The starting design is a 92-residue minibinder that rests its strands and loops against the ATP synthase epsilon chain from Candidatus Paracaedibacteraceae. All structures and binding changes described here are computed, not measured in the lab.

Target sequence: MVKHLIDEQINLNLLTPEKTLFTGEVSMVVIPAEEGELGVLPKHAPFATTLRAGEVKIYHNDNVSDVFTISGGFAEIVNNKCEIVADGILL

Starting design: ELRVEVFRVEGDYKIMISPPMDPGYPIQIFIFDENDKLLALEEVDPDEFEVEPPYRVGTVRITDVNGNVYEIEIELDEDGRIESATVERVDD

Co-folded model of the target and the binder:
């Protein structure tokens, strides 16, 4: 039996003012908060923060499955949902 | 002002430490390989740290999925914020 470090999921919405970049259930998302990178796990306590320019890394199980480089934004975590509104993406 | 996250790349690992967001919220410690694969995840209760005025100090020992052992020392200031953190892989 294969065990993973994170067995639960959290709902992630990653948006810009123009469009949705990602929506779905994920194991974890790492976000570039102003004070440093933060890991957002399933059942995370309510939390909100501004984001600096950096990478949003999406995890399925123990592996990074998607990476979005944002120019900044805001994240809100509540009720097992993480919503990120990015100011824009950097390519 | 030292924050939440201490990344240290030393060969094949990186470490991220997430601060307590509220009183009573655990400190989260993540260990990743150089490809950002998650190797370990631990939550620690800062209320169990030893008081060493003006700080509280905790040592956390983590074994990753590959069997590597890490010793992490965390100092919290009077407000419960992470003042400093050090990481050492212990192979002895």
């Amino acid at each position: 039996m294969v065990k993973h470090l994170i067995d639960e999921q959290i709902n992630l919405n990653l948006l810009t003012p123009e469009k949705t970049l990602f929506t779905g259930e994920v194991s974890m998302v790492v976000i570039p908060a102003e004070e440093g990178e933060l890991g957002v796990l399933p059942k995370h306590a309510p939390f909100a923060t501004t984001l600096r320019a950096g990478e949003v890394k999406i995890y399925h199980n123990d592996n990074v499955s998607d990476v979005f480089t944002i120019s900044g934004g805001f994240a809100e975590i509540v009720n097992n949902k993480c919503e990120i509104v990015a100011d824009g993406i950097l390519l | 002002e030292l924050r939440v996250e201490v990344f240290r790349v030393e060969g094949d690992y990186k470490i991220m430490i997430s601060p307590p967001m509220d009183p009573g919220y655990p400190i989260q410690i993540f260990i990743f390989d150089e490809n950002d694969k998650l190797l370990a995840l631990e939550e620690v209760d800062p209320d169990e740290f030893e008081v060493e005025p003006p700080y509280r100090v905790g040592t956390v020992r983590i074994t990753d999925v590959n069997g590597n052992v890490y010793e992490i020392e965390i100092e919290l200031d009077e407000d419960g914020r992470i003042e400093s953190a050090t990481v050492e892989r212990v192979d002895d």

The binder's third strand lays F30 and F32 against target M28, and the following loop, D36 to L38, meets target K57, Y59 and D62. Binder M21 and Y25 reach the area around target H44 and A45. Both chains have an L38 and an L41; target residues are always labeled as such.

Round 1 makes V4P, at a loop position touching target L38, and S18Q, on the second strand, where serine only grazes that same leucine. The variant is predicted to bind the target better and becomes the current lead. P4 touches target E37 and L38, while Q18 hydrogen-bonds to the backbone of target G39. Glutamine's longer reach and proline's rigidity could each contribute.

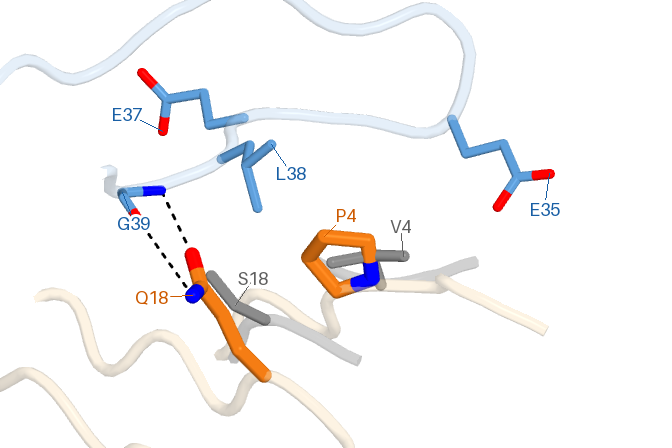
V4P and S18Q near target E37, L38 and G39, with old side chains gray, new ones orange and target residues blue. In every panel, a dashed line is a polar contact in that particular model; the text goes by what most predictions agree on, which may be fewer bonds.

Round 2 tries E43M and R56I, at strand positions with no stable target contact. Predicted affinity holds steady, so neither edit is kept. M43 merely brushes target L41 and I56 stays out of contact, so the added hydrophobic surface probably buries little.

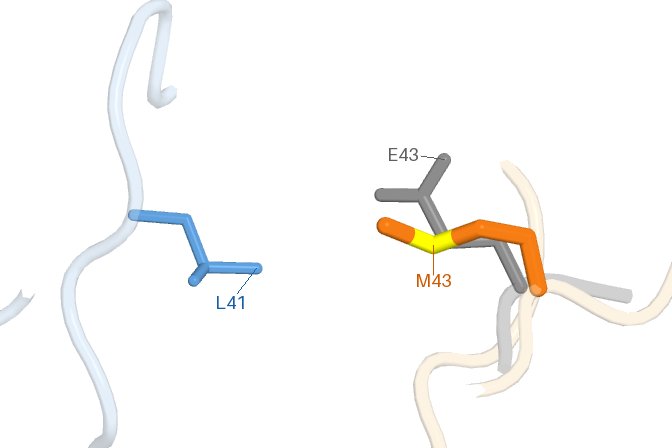
E43M beside target L41.

Round 3 pairs E43M with M21D, replacing a loop methionine that lies against target L38, H44, A45 and F47. Per the model, the pair probably leaves recognition intact, and the current lead stands. D21 only skims target A45, P46 and F47, M43 grazes target L41, and P4 loses target E37. The methionine's packing may be worth less than it appears.

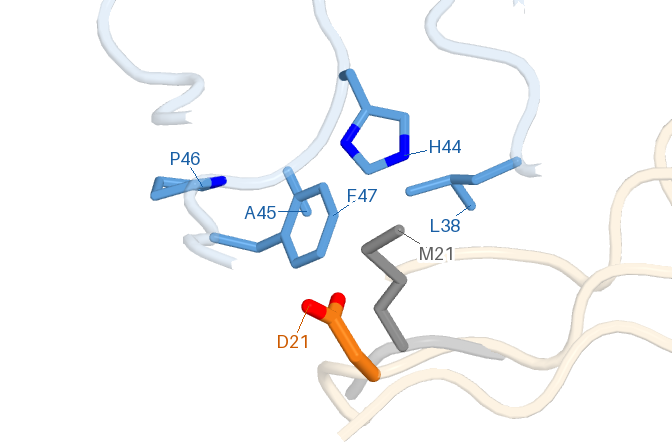
M21D among target L38, H44, A45, P46 and F47.

Round 4 combines M21D with P23D, at a loop position without a lasting contact. This variant is predicted to bind about as well and is set aside. D21 brushes target A45, D23 finds no partner, and Y25 loses target A45, again suggesting that this area tolerates looser packing.

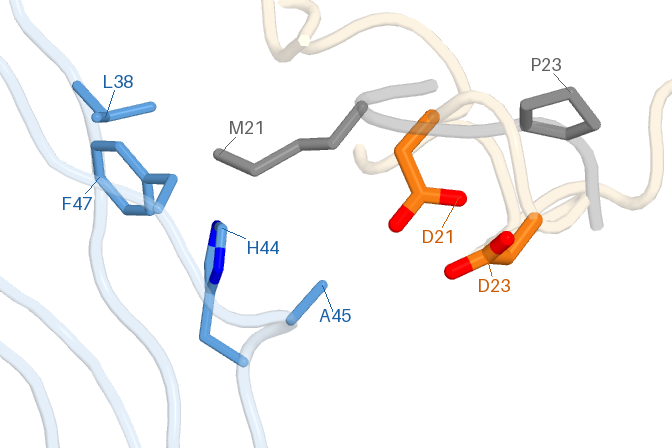
M21D and P23D with target L38, H44, A45 and F47.

Round 5 makes Q18H, at the hydrogen bond to target G39, and L39N, where the fourth strand grazes target L5. Computed affinity stays level, and the current lead is unchanged. H18 keeps the bond and touches target L38, N39 still grazes target L5, and V6 gains target E37. Histidine can apparently stand in for glutamine as a partner for the backbone.

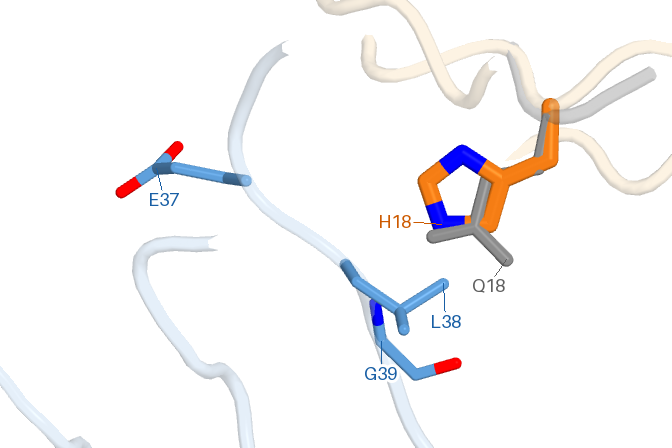
Q18H near target E37, L38 and G39.

Round 6 joins M21L to L38G. The binder's L38 nestles against target L5, I6 and D62 and shares a backbone hydrogen bond with that aspartate. Per the model, the edits probably impair recognition, and both are dropped. G38 retains only the hydrogen bond, L21 touches only target H44 and A45, and P4 loses target E37. Since position 21 tolerates aspartate, the missing side chain and added flexibility at 38 are the likelier cause.

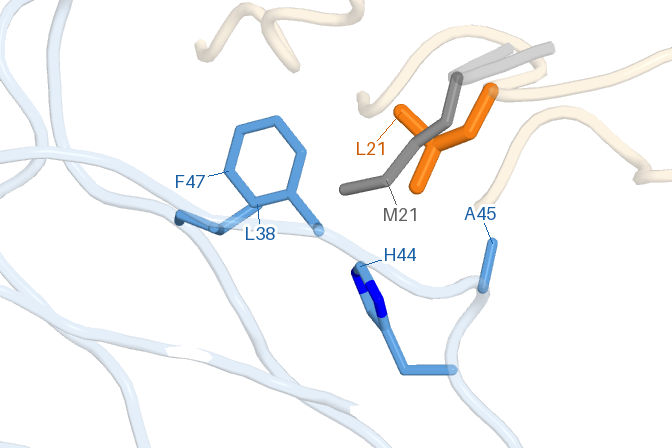
M21L among target L38, H44, A45 and F47.

Round 7 makes F7I in the first strand and D22G in a loop, neither position being in steady contact in the current lead. The variant is predicted to bind better, and both edits carry forward. Neither new residue engages the target, and M21 loses target A45, so the contacts do not explain the gain.

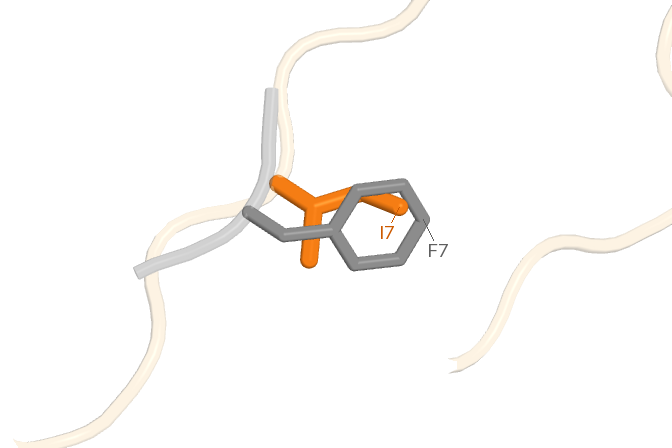
F7I, with no target residue close enough to draw.

Round 8 combines F32H, where phenylalanine lies against target M28 and Y59, with L38M in the following loop. Predicted affinity declines, and the edits are discarded. H32 touches and hydrogen-bonds to target Y59 but leaves target M28. M38 keeps the leucine's contacts and adds target M28, while M21 regains target A45 and binder L41 reaches target I6. These additions may not make up for losing the nonpolar ring at 32.

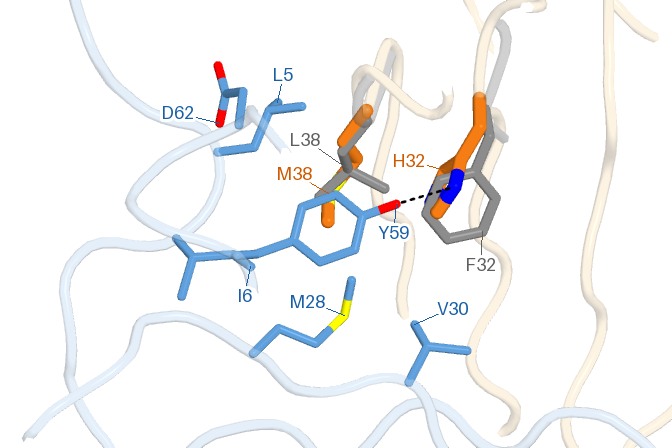
L38M and F32H with target L5, I6, M28, Y59 and D62.

Round 9 pairs F32H with K37L, replacing a loop lysine that leans on target D62. Per the model, this probably impairs recognition severely, and the current lead stays. The binder cannot be placed reliably, so its new contacts are unknown. Removing a positive charge beside an aspartate may compound the change at 32.

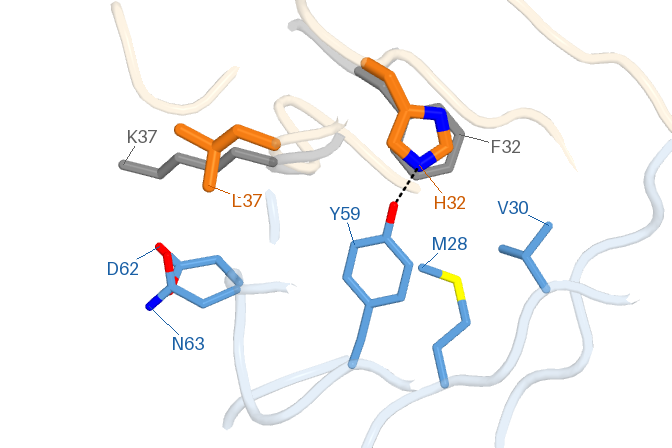
F32H and K37L with target M28, Y59, D62 and N63.

Round 10 tries Y25E, in the loop touching target A45, and L39I, which alters the light contact with target L5. The variant is expected to bind about as well and is not adopted. Both new residues keep those contacts, suggesting undemanding positions. Elsewhere L2 gains target F47, P4 loses target L38, and R3 loses a salt bridge to target E35.

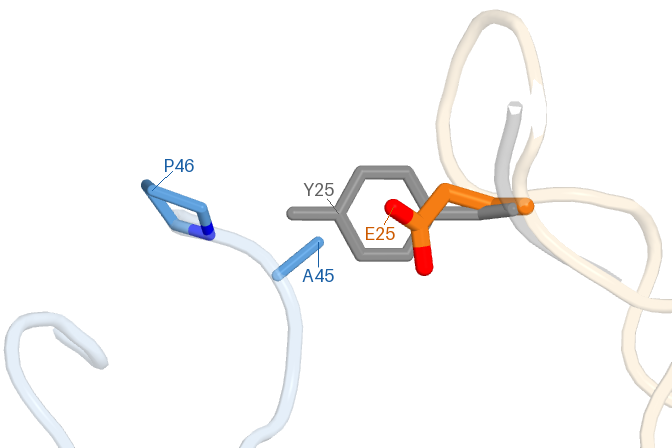
Y25E beside target A45 and P46.

Round 11 makes L38F, at the leucine facing target L5, I6 and D62, and P54V, at a loop position with no stable contact. Predicted affinity falls sharply, and neither edit is kept. No dependable bound arrangement emerges. The rigid ring may be too bulky for the leucine's site, although losing the proline could also disturb the binder's fold.

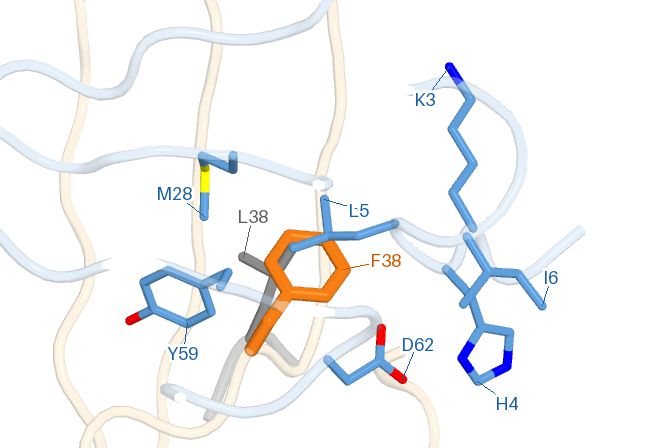
L38F among target L5, I6, M28, Y59 and D62.

Round 12 combines L2A, at a loop position with no steady partner, and K37R, next to target D62. Per the model, recognition is probably unaffected, and the current lead remains. R37 still lies against target D62, consistent with either long, positive side chain suiting this spot.

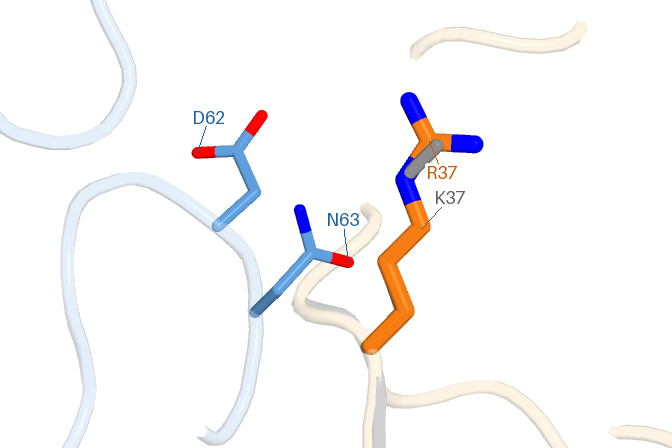
K37R beside target D62 and N63.

Round 13 makes R3F and D36G, replacing loop residues that form salt bridges with target E35 and K57, respectively. The variant is predicted to bind about as well and is left behind. F3 still touches target E35, and G36 keeps the backbone hydrogen bond to target Y59. Both salt bridges disappear, so they probably add little, as is common where water competes for charges.

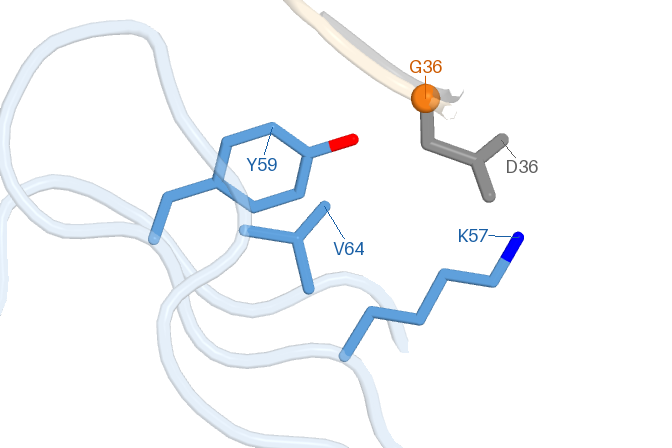
D36G near target K57, Y59 and V64.

Round 14 pairs L38I with F30L, replacing a ring that spans target M28, G39 and L41. Modelled affinity holds steady, with no change of lead. L30 touches only target M28, while I38 keeps the backbone bond and meets target L5, M28, Y59 and D62. An aliphatic side chain of leucine's size seems to fit position 38.

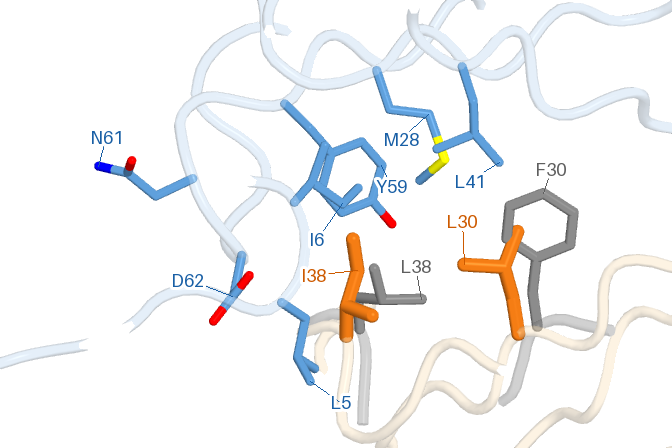
L38I and F30L with target L5, M28, L41, Y59 and D62.

Round 15 repeats F30L alongside R3S, at the arginine paired with target E35. Per the model, recognition probably stays intact, and the edits are not retained. S3 touches and hydrogen-bonds to target E35, and L30 again keeps only target M28. The wider reach of F30 appears dispensable.

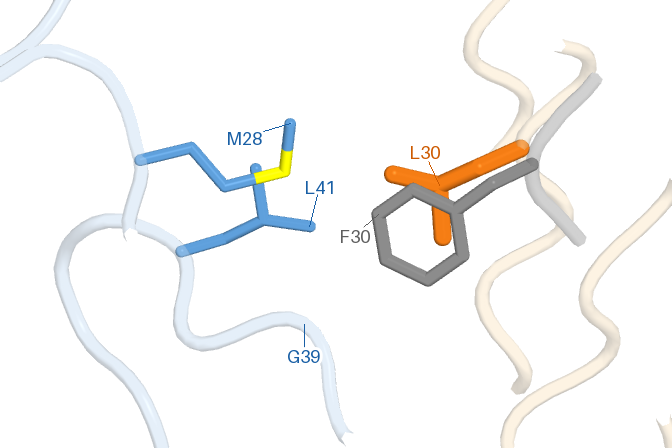
F30L near target M28, G39 and L41.

Round 16 makes F32Q, at the ring against target M28 and Y59, and K37G, at the lysine against target D62. The variant is predicted to bind worse and is dropped. Q32 only hydrogen-bonds to target Y59, and G37 skims target D62 and N63. D36 loses its packing against target K57, binder L38 trades target L5 for target M28, and M21 regains target A45. A hydrogen bond again seems a poor substitute for the ring, though glycine may also loosen the loop.

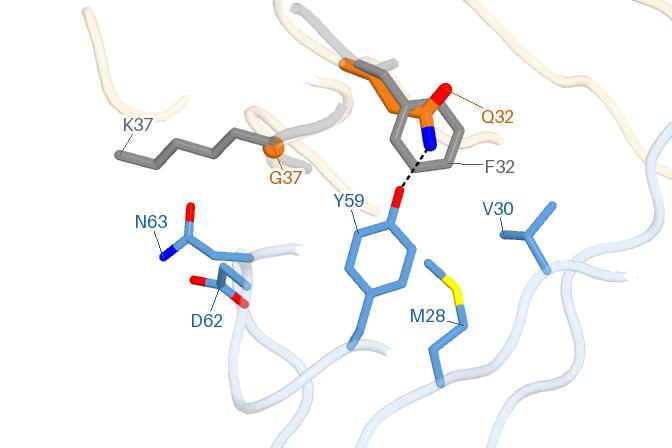
F32Q and K37G with target M28, Y59, D62 and N63.

Round 17 tries E1G, at a terminal residue with no stable contact, and V65S, at a loop valine touching target L5. Predicted affinity improves, and this variant becomes the current lead. G1 grazes target E35, S65 has no steady contact, R3 loses its salt bridge to target E35, and P4 loses target L38. The contacts do not explain the gain, though removing a negative charge near target E35 might ease repulsion.

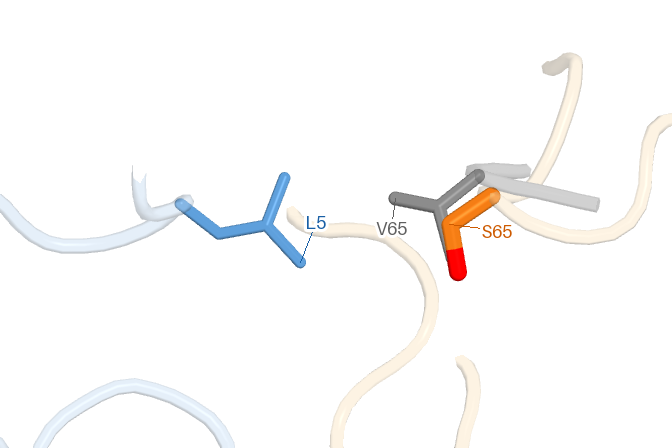
V65S beside target L5.

The best design overall carries V4P, S18Q, F7I, D22G, E1G and V65S. It is predicted to bind far better than the start, with a confidently modelled interface. Because the edits arrive in pairs, none can claim the credit alone.

Final design: GLRPEVIRVEGDYKIMIQPPMGPGYPIQIFIFDENDKLLALEEVDPDEFEVEPPYRVGTVRITDSNGNVYEIEIELDEDGRIESATVERVDD

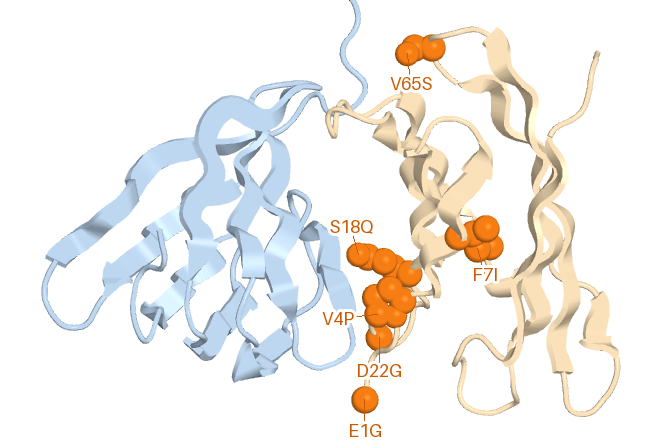
The final complex, with the target pale blue, the binder pale orange and side chains that differ from the start as orange spheres.

Against this target, the predictions favor a binder anchored by its third strand and the following loop: a nonpolar ring at 32 against target M28 and Y59, lysine or arginine at 37 beside target D62, and leucine or isoleucine at 38, touching target L5 while its backbone bonds to target D62. They also favor glutamine or histidine at 18 to reach the backbone of target G39, and accept phenylalanine or leucine at 30. In the final model, K14 forms a salt bridge with target E37, M16 rests against that glutamate, and binder L41 meets target L41, but these positions are untested.

Positions 3, 21, 25, 36 and 39 appear tolerant, and hydrophobic residues at 43 and 56 bring no predicted gain. As far as paired edits can show, the changes to avoid are a polar residue at 32, especially together with loss of the charge at 37, and either glycine or a bulky ring at 38.